# Replacements at a Nanobody Interface with a DNA-Binding Protein

## The target and its site

The target is a DNA-binding protein, and the chain modelled here may be only one domain of it.

Target sequence: MNKNDANMKKWMEENIIRGMDAHKITGQSRTAFVSSCNRGIIKPFVTLNLNSESTKPTHLYLKRDLLAYKDHLEQKKKK

The binder is a nanobody, a single antibody domain that reaches its target mainly through three loops, CDR1, CDR2 and CDR3. Its residues are numbered sequentially along the chain shown, not by an antibody scheme.

Starting nanobody sequence: EVQLVESGGGLVQAGGFLRLSCELRGSTFGDRPAAWFRQAPGKEREFVAGMSFSTEYAEFVKGRFTISRDNAKSTVYLQMSSLKPEDTAIYFCARGLYNIDLTKAELWKYWGRGTQVTVSS

Backbone model:
Amino acid sequence: MNKNDANMKKWMEENIIRGMDAHKITGQSRTAFVSSCNRGIIKPFVTLNLNSESTKPTHLYLKRDLLAYKDHLEQKKKK
Amino acid sequence: EVQLVESGGGLVQAGGFLRLSCELRGSTFGDRPAAWFRQAPGKEREFVAGMSFSTEYAEFVKGRFTISRDNAKSTVYLQMSSLKPEDTAIYFCARGLYNIDLTKAELWKYWGRGTQVTVSS
Repeated sequence: MNKNDANMKKWMEENIIRGMDAHKITGQSRTAFVSSCNRGIIKPFVTLNLNSESTKPTHLYLKRDLLAYKDHLEQKKKK
Repeated sequence: EVQLVESGGGLVQAGGFLRLSCELRGSTFGDRPAAWFRQAPGKEREFVAGMSFSTEYAEFVKGRFTISRDNAKSTVYLQMSSLKPEDTAIYFCARGLYNIDLTKAELWKYWGRGTQVTVSS
């Protein structure tokens, strides 16, 4: 593995969040996070398209983006 | 206090060019999302160009306009060329804090007051 690939691997391990885990970062229920995504309120950092048998793309989120969204949700506050 | 200040608008002949500037005062853009929207009289604001992790353009302006940023100056630009009379509108700058659907005006939190662009035939 070349050095550039090793640096990228480390960065991804520290900064990339799978779509199924993203709600854990924002503090939302899984359903609420999915609703936010469907409304375009928060979008993935990168979307990976699988070949052939999958019709569902894989969404990966940037941790700092999810944290910024969480801060927004906390400030919006609703009681 | 955070403010967005647009400039660079004006009257220009068809086929001409303008560069719009959007300065963020009181903070820096960083890597945060930015966009340009426009609004003609009697119409809703429509997406023109935006940047987040990637750059997006409305189909009607593809190839004629370029969005860019200069973080040292806390400024986002819209370079406009091959201007047409139908580009006449007030152009608004917007700033976001995280990656939203750039094309949806209702999702943007910070807006400038706009700068008028008028293209004569």

The structures described here are computer models, and the binding outcomes are likewise estimates drawn from predicted interface scores; nothing has been measured.

The modelled site on the target combines three surfaces. A loop runs from Gly40 to Pro44, with Arg39 just before it. Phe45 and Leu62 lie on strands and offer a greasy patch. A helix presents Arg64, Asp65, Ala68, Tyr69 and His72.

In the starting model, the nanobody's Asp31 (CDR1) forms a salt bridge with target Arg64. Phe53 (CDR2) lies against Phe45, Leu62 and Asp65. The rest is CDR3: Tyr98 covers Ile42 and the helix, Asn99 and Asp101 bond to the loop, Lys104 bonds to the backbone of Arg39, and Leu107 rests on Ile41. Each trial below changes the best design so far, called the template.

## Trial 1: p.Phe53Met + p.Asn99Tyr + p.Asp101Lys

This triple replacement, one change in CDR2 and two in CDR3, comes out far behind in the prediction, so the template stays as it is. In the template, Phe53 covers Phe45, Leu62 and Asp65 of the target. Asn99 pairs backbone to backbone with Lys43, its side chain bonds to the backbone of Lys43 and Pro44, and its own backbone bonds to Asp65. Asp101 pairs with the backbone of Gly40. The model settles on no reliable placement for the variant, so its new contacts cannot be read. Tyrosine is much bulkier than asparagine and may not fit so close to the loop, but the three changes cannot be separated.

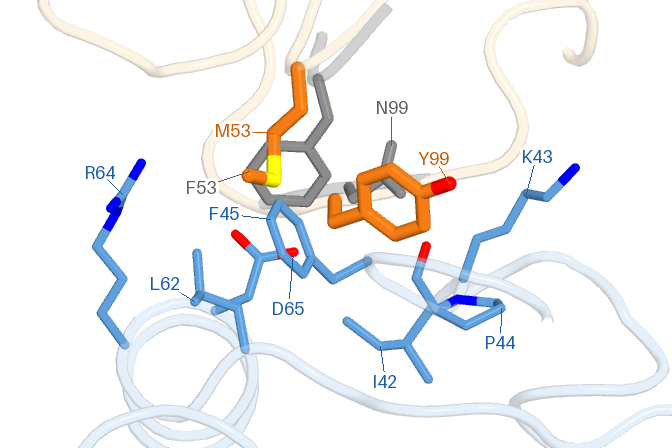
Close-up of p.Phe53Met and p.Asn99Tyr laid onto the earlier design's pose, with the old side chains in gray, the new ones in orange and target residues including Lys43, Pro44, Phe45 and Leu62 in blue. Dashes in these pictures mark polar contacts in a single prediction; a bond that most other predictions lack is treated as absent in the text.

## Trial 2: p.Asp31Ile + p.Asn99Val + p.Leu107Gly

Again three positions change at once, and again the variant comes out far behind in the prediction; the template is kept. Asp31 gives up its salt bridge with target Arg64, Asn99 its side-chain bonds to the loop, and Leu107 its contact with Ile41. No trustworthy pose emerges to show what replaces them. A likely reason is that none of the new side chains can do the old one's job: isoleucine carries no charge, valine cannot hydrogen-bond, and glycine has no side chain to offer. Which loss matters most remains open.

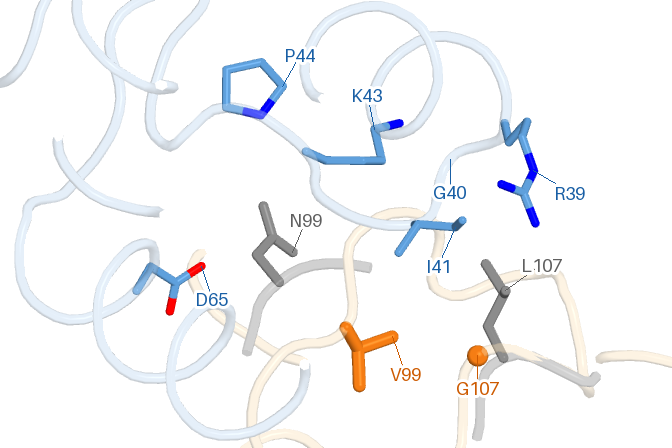
Close-up of p.Asn99Val and p.Leu107Gly laid onto the earlier design's pose, near target residues Gly40, Ile41, Lys43 and Pro44.

## Trial 3: p.Phe53Ile

Here CDR2 position 53 changes alone, and the variant comes out far behind in the prediction. The template keeps its phenylalanine. Isoleucine still touches target Phe45 but no longer reaches Leu62 or Asp65, and the bond from the backbone of Asn99 to Asp65 disappears as well. Isoleucine is greasy too, so greasiness alone does not seem to be enough; its smaller, ringless side chain probably covers too little of the patch.

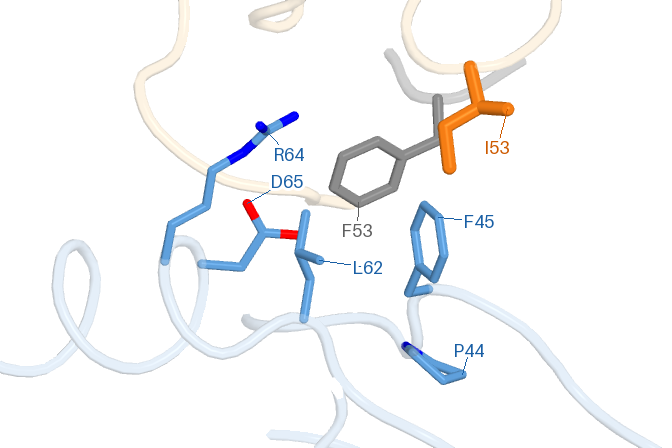
Close-up of p.Phe53Ile, near target residues Phe45, Leu62, Arg64 and Asp65.

## Trial 4: p.Tyr98Trp + p.Leu107Arg

This pair of CDR3 replacements comes out far behind in the prediction, and neither is carried forward. Tyr98 lies across Ile42, Asp65, Ala68, Tyr69 and His72 of the target, while Leu107 sits on Ile41. The variant has no dependable pose, so the fate of these contacts is unknown. Arginine puts a charge where a greasy side chain met Ile41, which may be costly, though the trial cannot say whether the tryptophan also does harm.

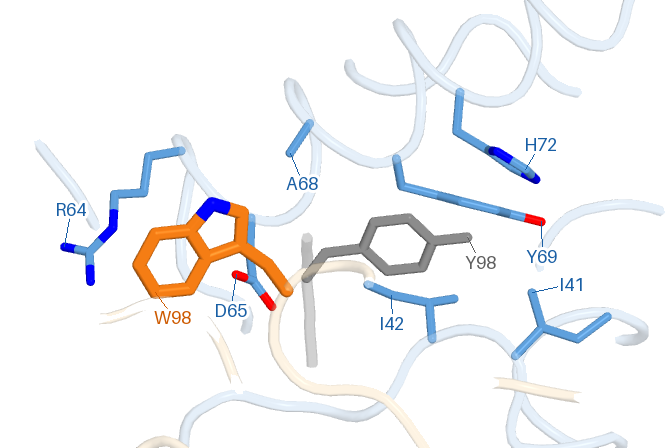
Close-up of p.Tyr98Trp laid onto the earlier design's pose, near target residues Ile42, Asp65, Ala68, Tyr69 and His72.

## Trial 5: p.Leu107Gln

With position 107 changed on its own, the variant comes out far behind in the prediction, and leucine remains in the template. Leu107, late in CDR3, has one listed contact, with target Ile41. The model gives glutamine no settled position. The two side chains are similar in length, so polarity is the likelier problem: glutamine is a poor partner for a greasy isoleucine.

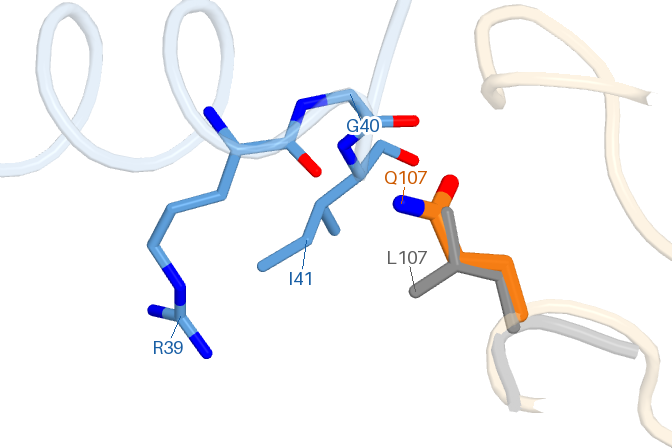
Close-up of p.Leu107Gln laid onto the earlier design's pose, near target residues Arg39, Gly40 and Ile41.

## Trial 6: p.Asp101Met

The single replacement at CDR3 position 101 comes out behind in the prediction, plainly but not by the widest margin, and the template is unchanged. Methionine keeps the contacts listed for Asp101: the backbone-to-backbone bond with target Gly40 and the packing against that same residue. The contacts therefore do not explain the drop. What does change is that a negative charge is lost, but its role here is not visible.

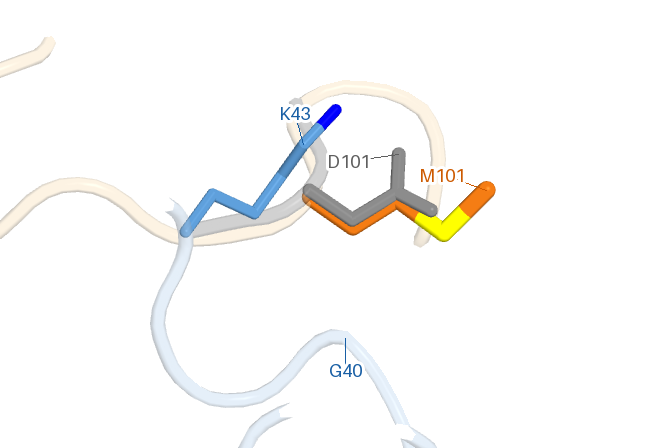
Close-up of p.Asp101Met, near target residues Gly40 and Lys43.

## Trial 7: p.Phe53Arg

Returning to CDR2, this replacement comes out far behind in the prediction, and Phe53 stays. The template's phenylalanine lies on target Phe45, Leu62 and Asp65; the arginine has no reliable modelled placement. Asp65 might have welcomed a positive charge, but Phe45 and Leu62 are greasy, and a charged side chain probably suits them badly.

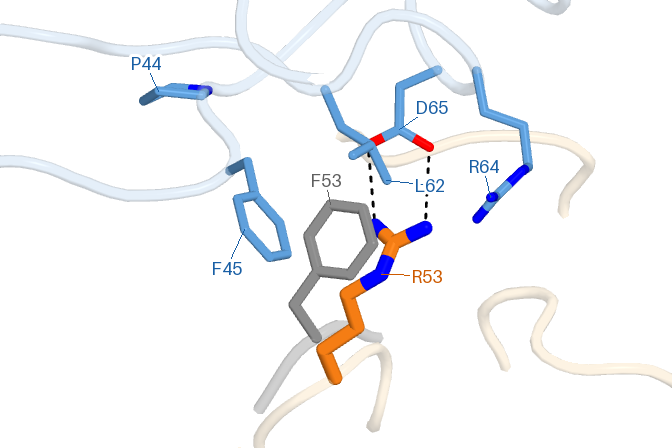
Close-up of p.Phe53Arg, near target residues Phe45, Leu62, Arg64 and Asp65.

## Trial 8: p.Leu107Phe

This replacement comes out ahead in the prediction, and Phe107 enters the template. Where leucine touched only Ile41 of the target, phenylalanine also meets Arg39 and Gly40. Elsewhere, Lys109 gains a hydrogen bond to Gln75, while the side chains of Asn99 and Lys104 lose their bonds to the backbones of Lys43 and Arg39 respectively. The larger greasy ring, covering more of the loop, may more than make up for those losses.

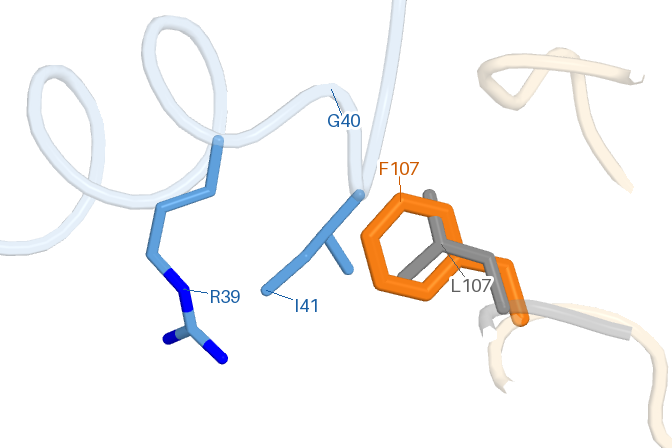
Close-up of p.Leu107Phe, near target residues Arg39, Gly40 and Ile41.

## Trial 9: p.Tyr98Trp + p.Ala105Pro

Made on the Phe107 template, this CDR3 pair comes out ahead in the prediction, and both replacements are carried forward. Trp98 keeps all of the tyrosine's contacts with the target, adds Ile41, and forms a side-chain hydrogen bond to that residue's backbone. Position 105 has no lasting target contact before or after. Asn99 regains its side-chain bond to the backbone of Lys43 but loses its backbone bond to Asp65. The larger aromatic side chain at 98 offers a plausible reason for the gain, although a contribution from the proline cannot be excluded.

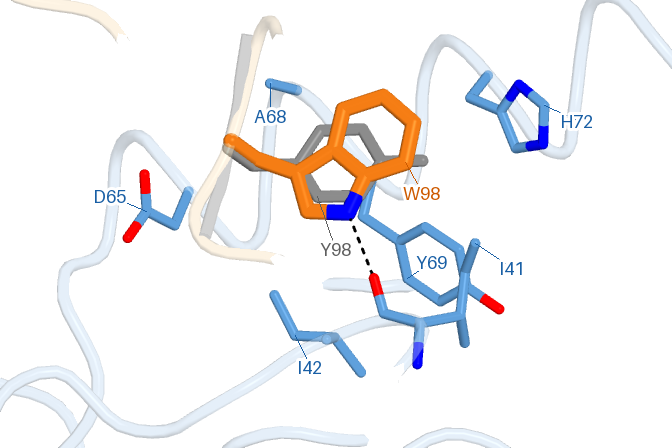
Close-up of p.Tyr98Trp, near target residues Ile41, Ile42, Asp65, Ala68, Tyr69 and His72.

## Trial 10: p.Phe53Ile + p.Asn99Asp

The pair comes out far behind in the prediction, leaving the template as it was. Ile53 holds on to target Phe45 but loses Leu62. Asp99 retains the backbone pairing with Lys43, yet the side-chain bonds to the backbone of Lys43 and Pro44 are gone. The whole pose shifts, and Trp98 no longer rests on Ile41. Isoleucine at 53 also fares badly alone in an earlier trial, so it may account for much of the drop; the effect of the aspartate is not isolated.

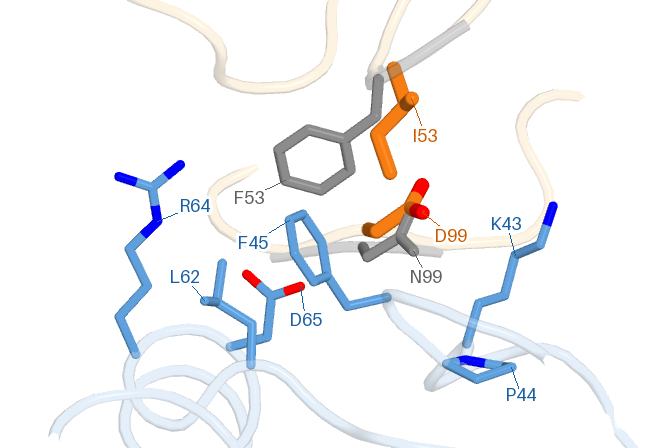
Close-up of p.Phe53Ile and p.Asn99Asp, near target residues Lys43, Pro44, Phe45, Leu62 and Asp65.

## Trial 11: p.Trp98Arg

Changed alone, position 98 proves sensitive: the variant comes out far behind in the prediction, and the tryptophan is retained. In the template, Trp98 spans Ile41, Ile42, Asp65, Ala68, Tyr69 and His72 of the target and bonds to the backbone of Ile41. No credible pose shows the arginine taking over that role. Losing a broad aromatic surface in exchange for a charged chain is the probable cause.

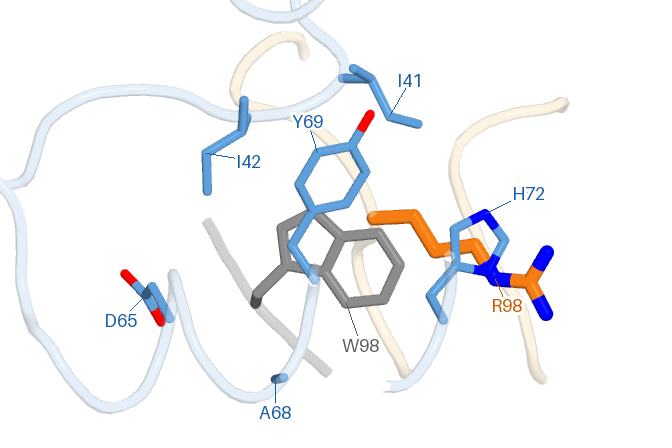
Close-up of p.Trp98Arg laid onto the earlier design's pose, near target residues Ile41, Ile42, Asp65, Ala68, Tyr69 and His72.

## Trial 12: p.Lys109Arg

This replacement near the end of CDR3 comes out level with the template in the prediction, so the template does not change. Lys109 makes only glancing contact with target His72 and Gln75, whereas Arg109 forms a hydrogen bond to Gln75. Both side chains are long and positively charged, which may be why the exchange matters so little; the added bond brings no visible benefit.

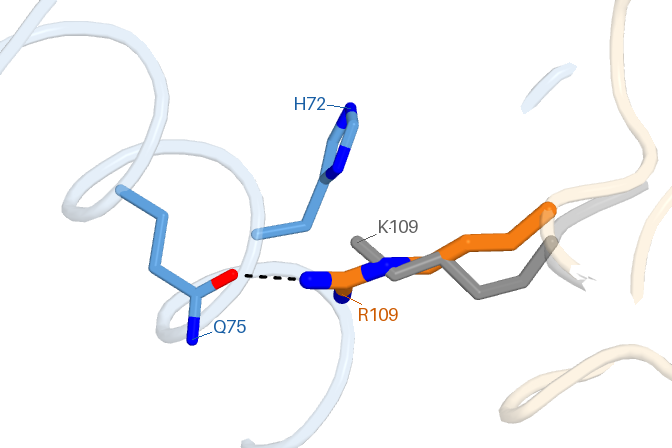
Close-up of p.Lys109Arg, near target residues His72 and Gln75.

## Trial 13: p.Asn99His + p.Asp101Tyr

Replacing both of these CDR3 residues comes out far behind in the prediction, and the template keeps Asn99 and Asp101. Together they hold the target loop, Asn99 through Lys43 and Pro44, and Asp101 through Gly40. The variant's pose is too uncertain to show which of these bonds survive. Both newcomers are larger than the residues they replace, so crowding against the loop is possible, but the trial does not divide the blame.

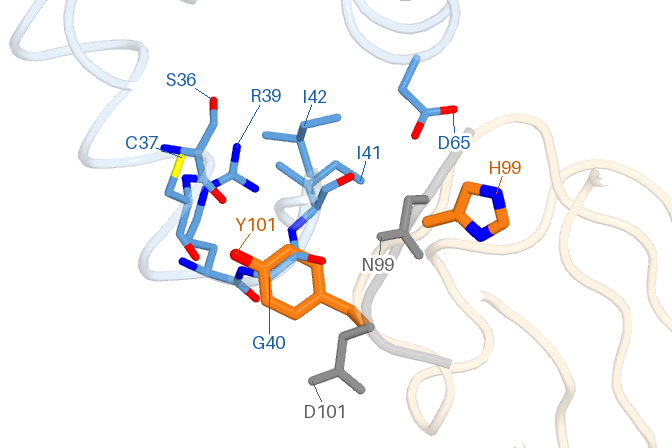
Close-up of p.Asn99His and p.Asp101Tyr laid onto the earlier design's pose, near target residues Arg39, Gly40, Ile41, Ile42 and Asp65.

## Trial 14: p.Leu97Pro + p.Asn99Tyr

This CDR3 pair also comes out far behind in the prediction, and neither change is kept. Leu97 only grazes target Ala68, while Asn99 has its full set of bonds to Lys43 and Pro44. The model finds no firm pose for the variant. Proline stiffens a backbone and may disturb the loop that positions Asn99, but the tyrosine could be equally responsible.

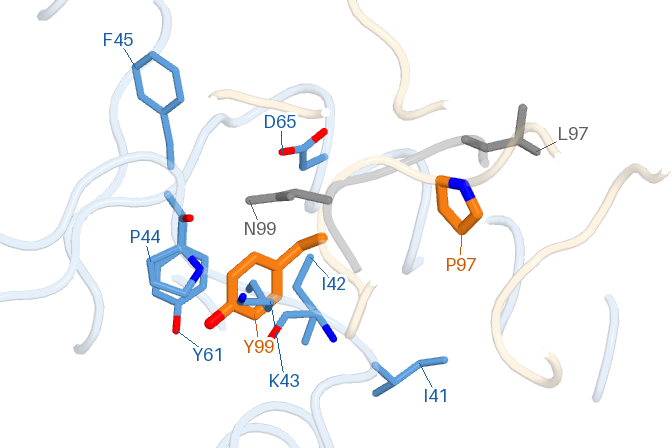
Close-up of p.Leu97Pro and p.Asn99Tyr laid onto the earlier design's pose, near target residues Ile42, Lys43, Pro44 and Asp65.

## Trial 15: p.Phe53Tyr + p.Gly96Ala + p.Lys109Arg

The three replacements together come out ahead in the prediction, and all enter the template. Tyr53 keeps the phenylalanine's contacts with target Phe45 and Leu62, touches Asp65, and adds hydrogen bonds to Arg64 and Asp65. Position 96 has no lasting target contact in either form, and Arg109 has none here. Nearby, Arg32 (CDR1) now lies against Arg64, and the backbone of Asn99 again bonds to Asp65. Tyrosine keeps the aromatic ring and adds a polar hydroxyl, which probably helps, though the trial does not isolate it.

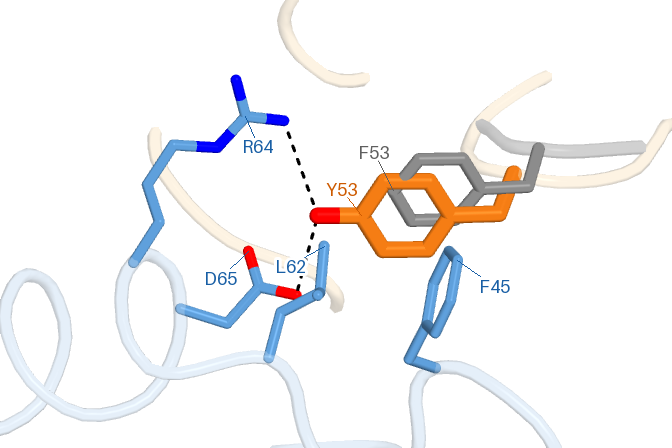
Close-up of p.Phe53Tyr, near target residues Phe45, Leu62, Arg64 and Asp65.

## Trial 16: p.Tyr53Trp + p.Leu97Trp + p.Trp98Gln

Made on the new template, this triple comes out far behind in the prediction and is not adopted. Trp53 touches only Phe45 of the target, losing Leu62, Asp65 and both hydrogen bonds. Trp97 still does little more than brush the helix. Gln98 keeps its bond to the backbone of Ile41 but loses Ala68 and His72. Asn99 gives up its side-chain bond to Lys43 and its backbone bond to Asp65. Ile100 gains contact with Ile41, and Arg109 a salt bridge with Asp71, yet these do not rescue the variant. Glutamine's lack of an aromatic surface may contribute, but no single change can be blamed.

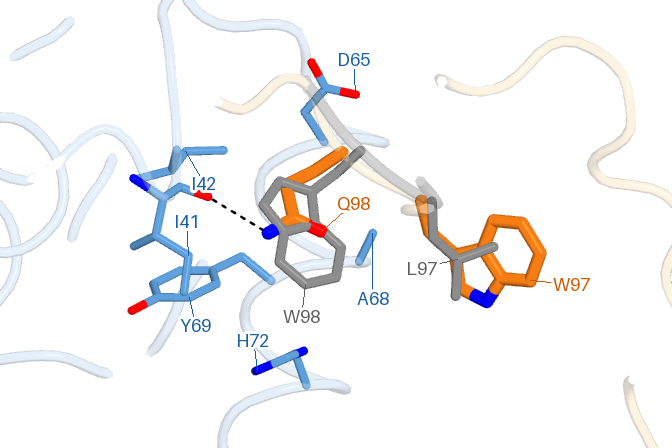
Close-up of p.Leu97Trp and p.Trp98Gln, near target residues Ile41, Ile42, Asp65, Ala68, Tyr69 and His72.

## Trial 17: p.Arg32Glu + p.Trp98His

This pair, in CDR1 and CDR3, comes out plainly behind in the prediction, and the template stands. Arg32 sits close to target Arg64 despite their like charges. Glutamate might be expected to suit Arg64 better, but it makes no lasting contact. His98 keeps the bond to the backbone of Ile41 and loses Ala68 and His72, while the side chain of Asn99 drops its bond to Lys43. Arg109 regains a hydrogen bond to Gln75. Histidine's smaller ring probably covers the helix less well, although the change at 32 may also play a part.

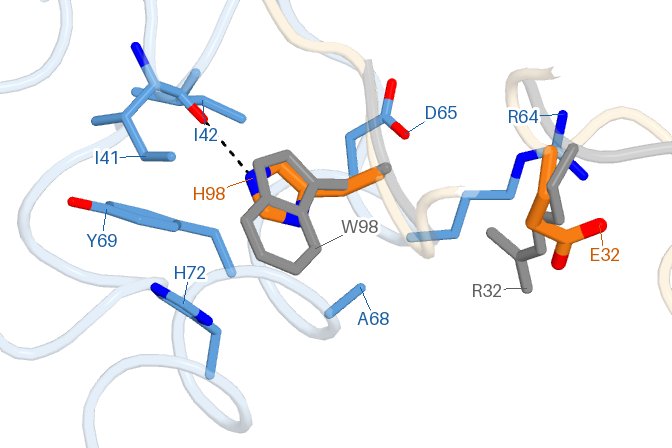
Close-up of p.Arg32Glu and p.Trp98His, near target residues Ile41, Ile42, Arg64, Ala68, Tyr69 and His72.

## The resulting design

The best design overall is the one from trial 15. It differs from the starting nanobody by p.Phe53Tyr + p.Gly96Ala + p.Tyr98Trp + p.Ala105Pro + p.Leu107Phe + p.Lys109Arg. It comes out far ahead of the start in the prediction, with a confidently modelled interface, but whether it binds in reality is unknown.

Final nanobody sequence: EVQLVESGGGLVQAGGFLRLSCELRGSTFGDRPAAWFRQAPGKEREFVAGMSYSTEYAEFVKGRFTISRDNAKSTVYLQMSSLKPEDTAIYFCARALWNIDLTKPEFWRYWGRGTQVTVSS

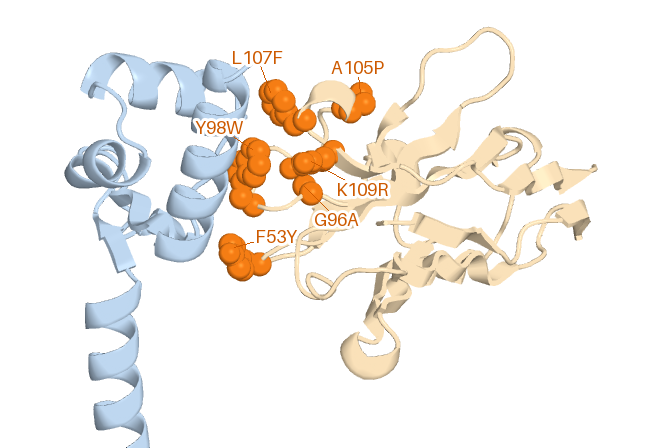
The whole final complex, with the target in pale blue, the binder in pale orange and the side chains that differ from the start as orange spheres.

## What this target wants from a binder

The predictions favor aromatic side chains at three binder positions. At 53, facing target Phe45 and Leu62, a ring of moderate size does best. Phenylalanine serves well, and tyrosine belongs to a set that improves on it. Isoleucine and arginine each fail alone, while methionine and tryptophan appear only in losing combinations. At 98, against Ile42 and the helix, the predictions favor a broad aromatic. Tryptophan is in the best design, arginine fails alone, and glutamine and histidine lose in company. At 107, against Ile41, the side chain should be greasy and preferably large: phenylalanine beats leucine, glutamine fails alone, and arginine and glycine fall in combinations.

Between these positions, Asn99 and Asp101 hold the loop from Gly40 to Pro44. Keeping both is the safer course. Every replacement of Asn99 loses, though always alongside another change, and methionine at 101 loses by itself for reasons the contacts do not show. Asp31 is worth keeping for its salt bridge with Arg64, but its only replacement comes in a losing triple, so its importance is unproven.

Position 109 accepts lysine or arginine equally well when tested alone. The value of Arg32, Ala96 and Pro105 remains unresolved, because each was changed only together with other residues. Above all, the predictions advise against putting polar or charged side chains where the binder meets the target's greasy patches, and against giving up aromatic surface at 53 or 98.